# Mutating a nanobody against a bacterial hydrolase-fold protein

The target was an AB hydrolase-1 domain-containing protein from Gammaproteobacteria. Its site consisted mostly of loops, bordered by helices and a short stretch of strand. None of these binders was made or assayed, so all structures and binding effects are predictions.

Target sequence: MKRTVVLLHGLWMPGLAMHWLAGRLQAAGYDTEVFSYLSVADGPDRAVQALVDKIGTREVDLVAHSLGGLIAMQALREATHLKVGRLVCIGAPLGGSGAASGLLRLPMAALLLGQSAALLREGFPEWTGAAEVGAIAGSVPHGLGALFAGFAGEHDGTVAVDETRLAGLKDHVVIPASHSGLLFSALAAEQTVAFLSTGRFAGQGA

Starting nanobody: DVQLQASGGGSVQAGGSLRLSCVASQNLDSFFAMGWYRQVPGSQRERVALITRRKINYAGSVEGRFTISRDNAKNSIYLQMNNLKPEDSAVYYCRAVENRDYWGQGTQVTVSS

In silico complex, binder last:
Amino acid sequence: MKRTVVLLHGLWMPGLAMHWLAGRLQAAGYDTEVFSYLSVADGPDRAVQALVDKIGTREVDLVAHSLGGLIAMQALREATHLKVGRLVCIGAPLGGSGAASGLLRLPMAALLLGQSAALLREGFPEWTGAAEVGAIAGSVPHGLGALFAGFAGEHDGTVAVDETRLAGLKDHVVIPASHSGLLFSALAAEQTVAFLSTGRFAGQGA
Amino acid sequence: DVQLQASGGGSVQAGGSLRLSCVASQNLDSFFAMGWYRQVPGSQRERVALITRRKINYAGSVEGRFTISRDNAKNSIYLQMNNLKPEDSAVYYCRAVENRDYWGQGTQVTVSS
Repeated sequence: MKRTVVLLHGLWMPGLAMHWLAGRLQAAGYDTEVFSYLSVADGPDRAVQALVDKIGTREVDLVAHSLGGLIAMQALREATHLKVGRLVCIGAPLGGSGAASGLLRLPMAALLLGQSAALLREGFPEWTGAAEVGAIAGSVPHGLGALFAGFAGEHDGTVAVDETRLAGLKDHVVIPASHSGLLFSALAAEQTVAFLSTGRFAGQGA
Repeated sequence: DVQLQASGGGSVQAGGSLRLSCVASQNLDSFFAMGWYRQVPGSQRERVALITRRKINYAGSVEGRFTISRDNAKNSIYLQMNNLKPEDSAVYYCRAVENRDYWGQGTQVTVSS
């Protein structure tokens, strides 16, 4: 069965980090491709165009971590001809990142965000596209994000659970993992497979 | 189940103002987001204003003219619509987002030139 999944990494993450999750998707019967981009040096426009070109006319699903989720959604907004069935966003600050906003107030630290700073800060107002989008949020507060964000609720150490919410999502689930830990969480992999196959996360029933 | 009751629509001359109200059947803090959308027959429903716990997002065509607000004591959101134009004529819907979307009944706004 031919279900190609394109995986997108986050800020400061090499594509290698996505390979464990890709392996779990392969075990579930998906063909996978890891999309690499220069998260700091390139502006989001170049990453978006490269993703659009990589997808081409194929029918694919997308799985994206953190900044990768914002890149994927921007591509779907700009290139409405893309045949993307489902997108799983993992720890992605789809509504904008408080950690990014806090970091931008520190002159030297703003360099860490690179050309994607505005996209990370602002996110999107809602999702209205044809692709079904699901979001996985982490709730283990491990990382430096709290130093810059002043989180007012559950978070993964970098992204608040509320920041992963967006009007128009098909489904949303919270799991006990940190921001980077989401990529190596068996539960996150299981929820990714569930959404890619059914359009819903597991554990929503009685 | 969540119920949303929209009101305040009507007819007004271009340049005029209207204020829309939407009363929710439960506390507004239980929603991630609330907002106003509008639809002209034959077109898709479009966002006018969406308010979350963190920020407010307006459509570019209404920015500076419309203001969304909320009153938690009355379980209500409002849309103050100033300097109305004929292209603002539409059915306006309120929306609340939790785990699911909830929509109110529409209220007609008609702006005559």

Numbering runs sequentially along each chain rather than following an antibody scheme. Each candidate was built from the best design so far, called the parent, and compared with it.

## 1. Position 52

The first candidate changed T to R at position 52 in CDR2, where threonine had no steady target contact. Per the model, this probably lowered affinity sharply. No reliable pose emerged, leaving no contacts to explain why, and the parent stayed.

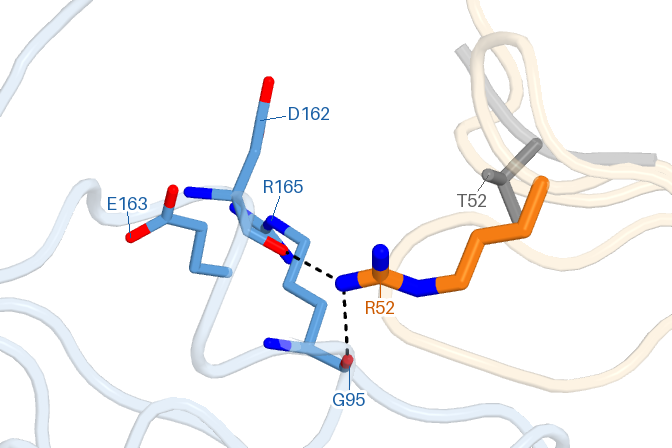
T to R at position 52 near target G95, D162, E163 and R165, with the old side chain gray, the new orange and the target blue. Throughout, dashed lines are the polar contacts of just the one model drawn; the text counts only contacts that most of the models share.

## 2. Positions 50, 53 and 54

This candidate changed L to H at position 50, R to Y at 53 and R to H at 54. L50 had grazed target P125, E126 and A167, while R53 and R54 formed salt bridges with target D162 and E163, respectively. Predicted binding appeared greatly diminished. The pose was uncertain, perhaps because these acids lost their charged partners.

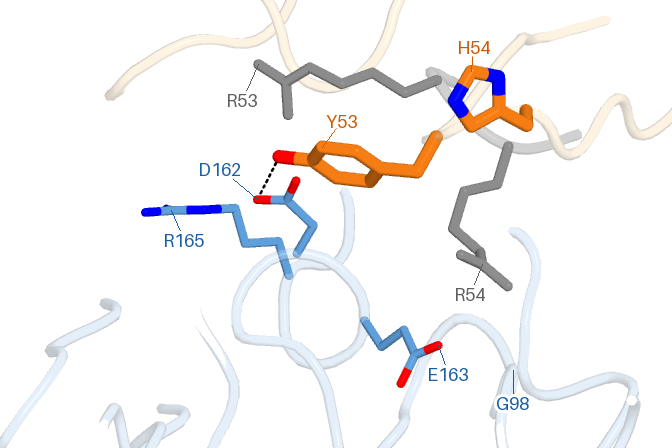
R to Y at 53 and R to H at 54, near target D162, E163 and R165.

## 3. Positions 32, 54 and 95

Next came F to Q at position 32, R to L at 54 and R to G at 95. F32, in CDR1, had rested against target R165 and L166; R54 had paired with target E163, and CDR3's R95 with target E126. The changes were predicted to hurt binding badly. No dependable pose remained, and losing either the ring or the charges could have been responsible.

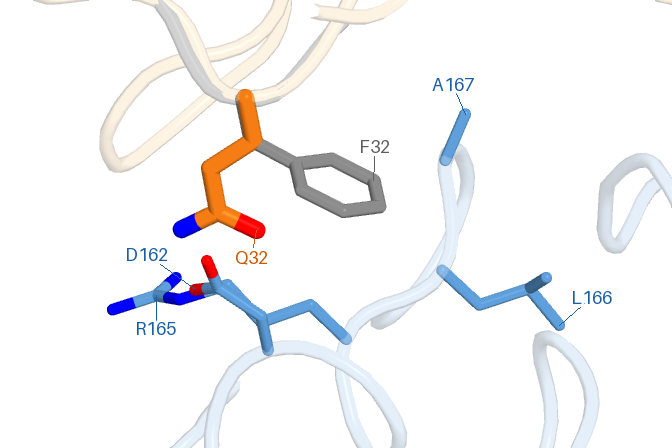
F to Q at 32, overlaid on the parent's pose near target R165 and L166.

## 4. Position 32

F to L at position 32 altered only the side chain lying against target R165 and L166. This was likely a far poorer binder than the parent, by prediction. The model could not place it confidently, suggesting that leucine's hydrophobicity was no substitute for a flat aromatic face.

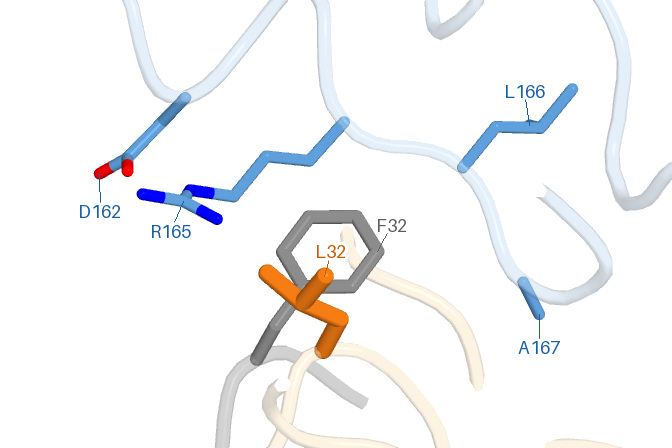
F to L at 32 near target R165 and L166.

## 5. Positions 32, 55 and 57

This candidate combined F to I at position 32, K to Y at 55 and N to L at 57. F32 had covered target R165 and L166, K55 had hydrogen-bonded to the target backbone at G95 and E122, and N57 had touched target P125. When binding was modelled, the trio hurt it severely. The pose was unreliable; losing the ring may have sufficed, but the starting design remained the parent whatever the cause.

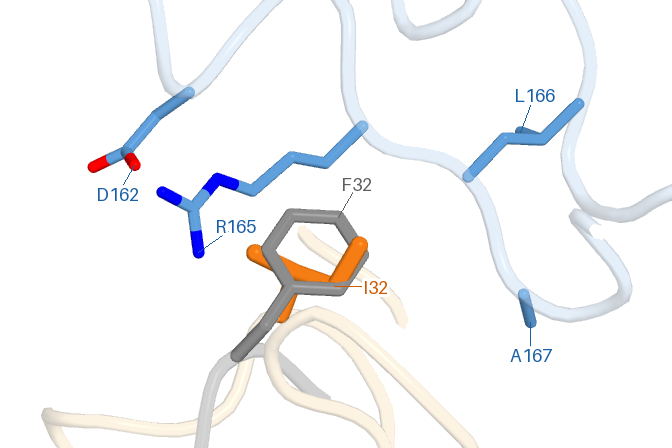
F to I at 32 near target R165 and L166.

## 6. Positions 32 and 99

Here the mutations were F to W at position 32, against target R165 and L166, and N to I at 99, which had only brushed target R165. The target was predicted to find this a tighter partner, and it became the parent.

W32 kept the old contacts and reached target L169 and H172, while I99 settled against target D171 and H172. K55 also gained a hydrogen bond to the backbone of target R121, although R47 stopped packing against target E126. The larger ring and nonpolar neighbor plausibly buried more surface, but neither was tried alone.

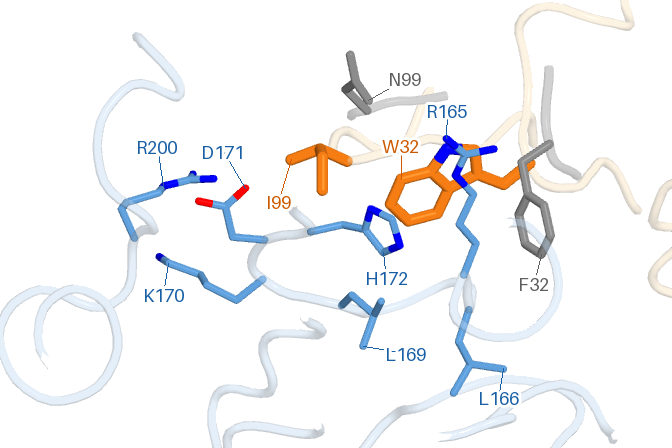
F to W at 32 and N to I at 99, near target R165, L166, L169, D171 and H172.

## 7. Positions 53, 57 and 99

This candidate changed R to P at position 53, N to I at 57 and I to V at 99. R53 had paired with target D162 near the like-charged R165, N57 had touched target P125, and I99 had met target D171 and H172. Per the model, affinity probably fell.

I57 still met target P125, but P53 had no steady contact, V99 merely skimmed the target, and K55 lost its bond to target R121. The shorter side chains at 53 and 99 may have left gaps.

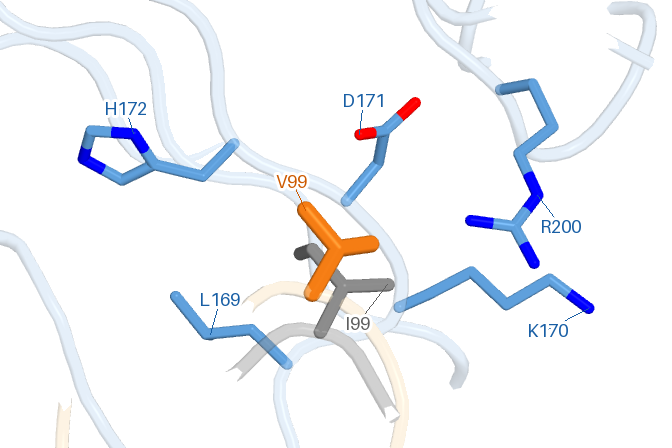
I to V at 99 near target L169, K170, D171 and H172.

## 8. Positions 95 and 99

R to H at position 95 replaced the salt-bridge partner of target E126, and I to F at 99 changed the residue against target D171 and H172. With both present, computed binding appeared much diminished. No convincing pose formed. Histidine, shorter and mostly uncharged, probably replaced arginine poorly, though phenylalanine's bulk could also have mattered.

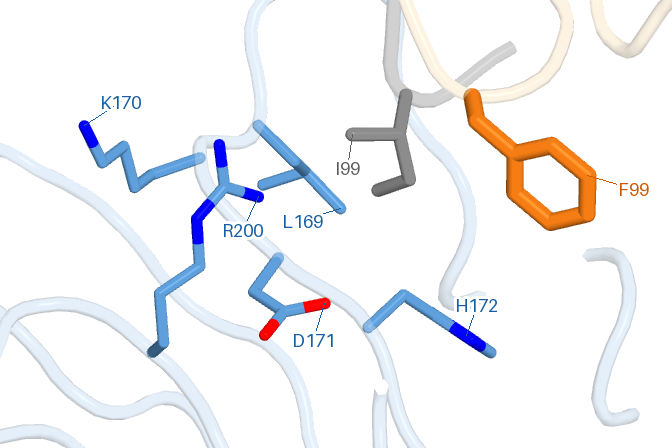
I to F at 99, overlaid on the parent's pose near target D171 and H172.

## 9. Positions 52, 53 and 98

The next candidate carried T to R at position 52, R to Y at 53 and E to N at 98. Neither T52 nor E98 had held the target steadily, while R53 had paired with target D162 close to R165. The combination helped predicted binding and became the parent.

R52 hydrogen-bonded to the target backbone at G95, D162 and R165, and Y53 lay against target D162 and E163. N98 made no lasting contact. R54 traded packing on target E163 for backbone bonds to A149 and G150, while K55 lost its bonds to target G95 and E122.

Arginine at 52 had fared badly in the starting design. Removing the neighboring charge at 53 may have accommodated it, although positions 32, 98 and 99 also differed.

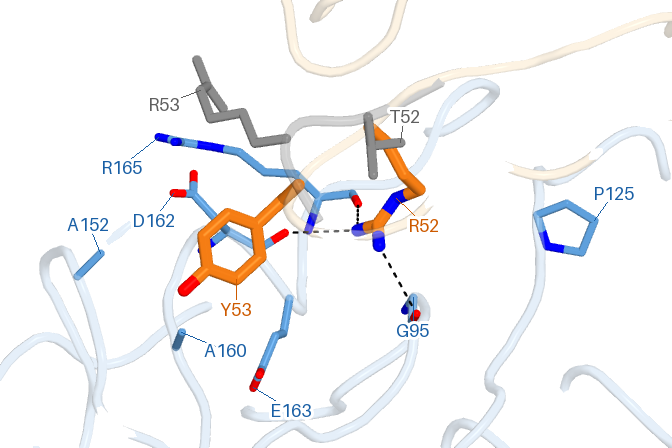
T to R at 52 and R to Y at 53, near target G95, D162, E163 and R165.

## 10. Position 52

R to W at position 52 replaced the arginine bonded to the target backbone at G95, D162 and R165. The prediction was a likely poorer binder than the parent. W52 packed against target G95 and P125, but those hydrogen bonds vanished, as did R54's to target A149. Bulk apparently could not replace arginine's hydrogen-bond donors.

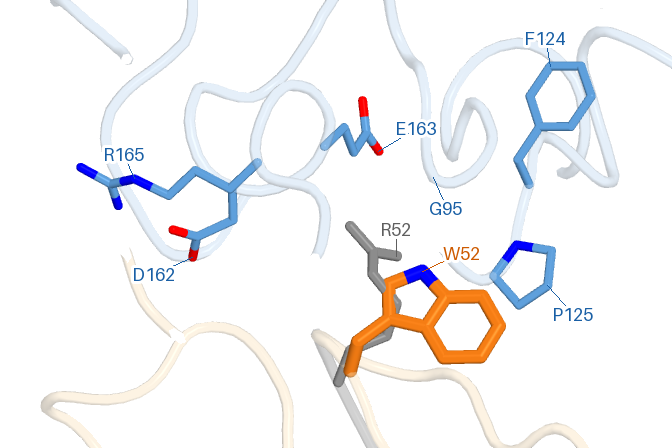
R to W at 52 near target G95, P125, D162 and R165.

## 11. Positions 50 and 95

This candidate changed L to F at position 50, which had grazed target P125, and R to N at 95, which had paired with target E126. In the modelled evaluation, the pair hurt binding greatly. The pose was unresolved, possibly because neutral asparagine could not form the salt bridge.

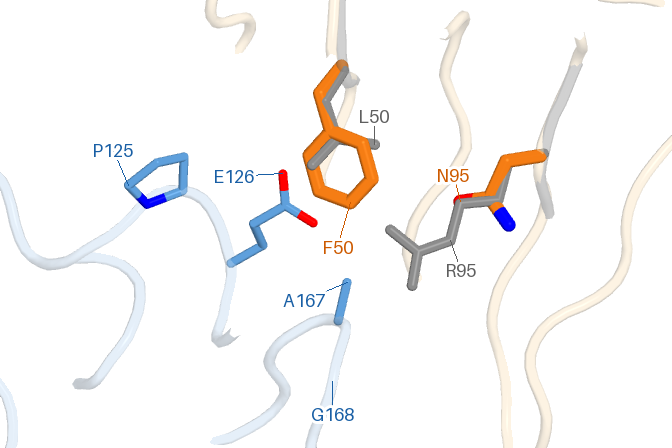
L to F at 50 and R to N at 95, overlaid on the parent's pose near target P125 and E126.

## 12. Positions 50, 55 and 95

L to F at position 50 came with K to W at 55 and R to L at 95. L50 had brushed target P125, K55 had touched target G95 and G96 and bonded to R121's backbone, and R95 had paired with target E126. The target was predicted to find this a far looser partner. No trustworthy pose emerged; lost polar contacts or added bulk could explain it.

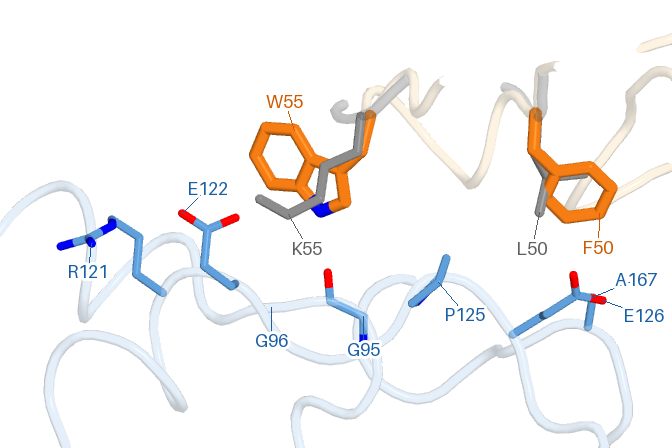
L to F at 50 and K to W at 55, overlaid on the parent's pose near target G95, R121 and P125.

## 13. Position 53

Y to M at position 53 replaced the ring lying against target D162 and E163. Per the model, this probably lowered affinity. M53 scarcely reached target D162, and R54 lost its bonds to target A149 and G150, though K55 regained one to E122. The rigid ring may have helped position its neighbor.

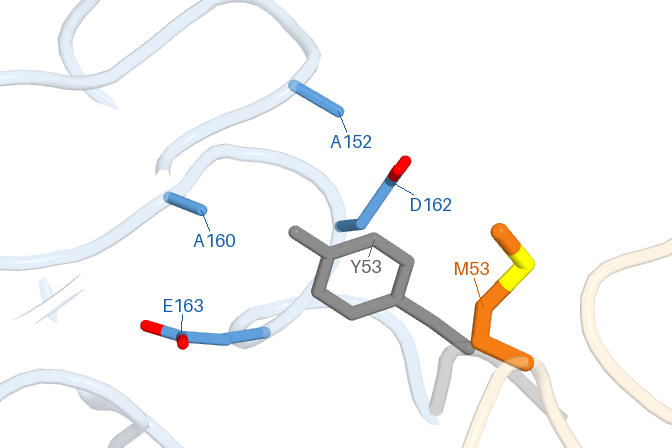
Y to M at 53 near target A160, D162 and E163.

## 14. Position 57

N to H at position 57 changed the residue resting on target P125. Predicted binding appeared enhanced, making this the parent. H57 kept that contact, I99 gained packing against target K170, and framework Y37 lost packing against target E126. A small ring may suit proline's surface, but the contacts did not clearly explain the gain.

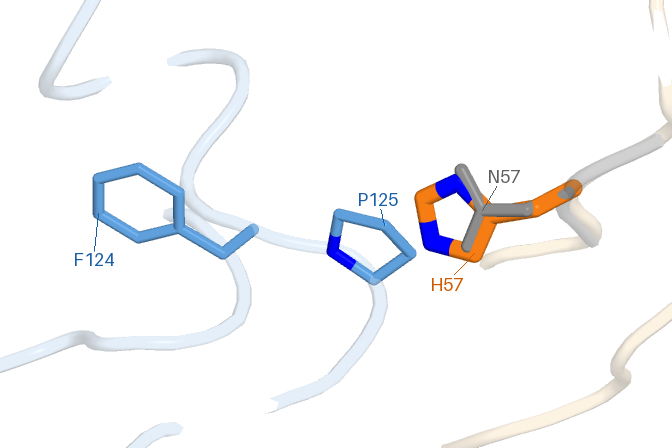
N to H at 57 near target F124 and P125.

## 15. Position 95

R to V at position 95 altered only the salt-bridge partner of target E126. The change was predicted to hurt binding severely. Without accompanying mutations, the loss of a credible pose pointed directly to this arginine as a likely anchor.

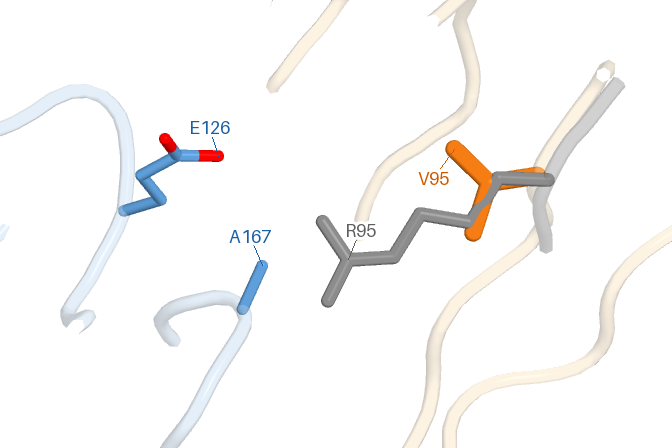
R to V at 95 near target E126 and A167.

## 16. Positions 32 and 97

This candidate changed W to S at position 32 and V to L at 97. W32 had covered target R165, L166, L169 and H172, and V97 had met target A167. The model indicated a much poorer binder than the parent. Its pose was uncertain, consistent with needing a ring at 32, though leucine might also have crowded the interface.

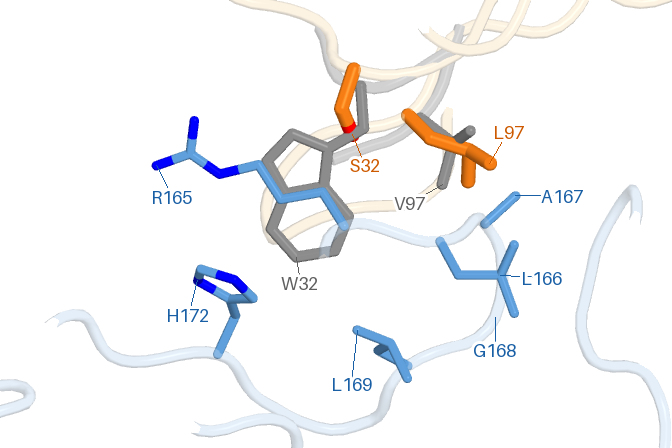
W to S at 32 and V to L at 97, overlaid on the parent's pose near target R165, L166, A167 and H172.

## 17. Positions 57 and 97

H to W at position 57 and V to P at 97 changed the residues against target P125 and A167, respectively. When evaluated computationally, they hurt binding greatly.

Both contacts persisted. L50 and K55 gained packing against target P125 and E122, while Y53 and I99 lost it against target A160 and K170. These shifts hardly explained so large a drop, although tryptophan's size or proline's backbone constraint might have contributed.

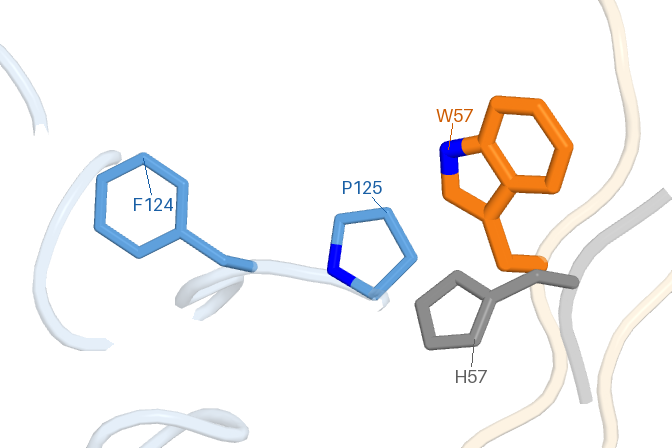
H to W at 57 near target F124 and P125.

## What the predictions favor

Candidate 14 was the best overall, with far better predicted binding than the start and a confidently modelled interface. It carried W32, R52, Y53, H57, N98 and I99.

Final nanobody: DVQLQASGGGSVQAGGSLRLSCVASQNLDSFWAMGWYRQVPGSQRERVALIRYRKIHYAGSVEGRFTISRDNAKNSIYLQMNNLKPEDSAVYYCRAVNIRDYWGQGTQVTVSS

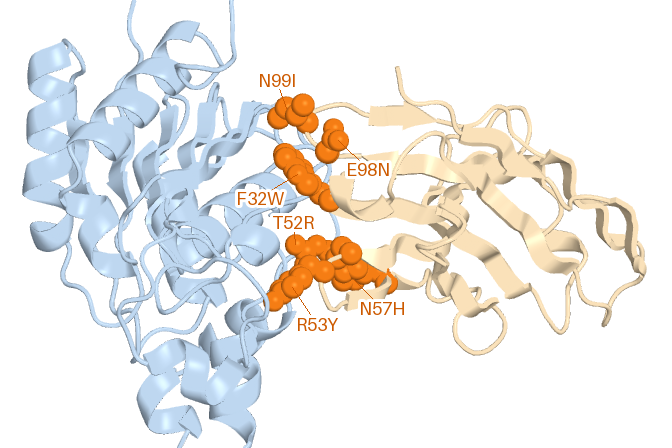
The final complex, with the target pale blue, the binder pale orange and side chains differing from the start as orange spheres.

The predictions favor a large aromatic at binder position 32, covering target R165, L166, L169 and H172. They also favor arginine at 95, paired with target E126, which framework Y37 and R47 help hold. Every candidate lacking that ring or that arginine fared far worse.

In CDR2, the preferred arrangement has R52 bonding to the target backbone beside Y53, whose ring covers target A160, D162 and E163. R54 and K55 add backbone bonds, and H57 rests on target P125. In CDR3, V97 and I99 supply compact nonpolar packing against target A167, K170 and D171, though their individual contributions were never isolated.

The predictions argue against nonaromatic residues at 32, losing the charge at 95, tryptophan at 52, methionine at 53, and adding R52 alone to the starting design.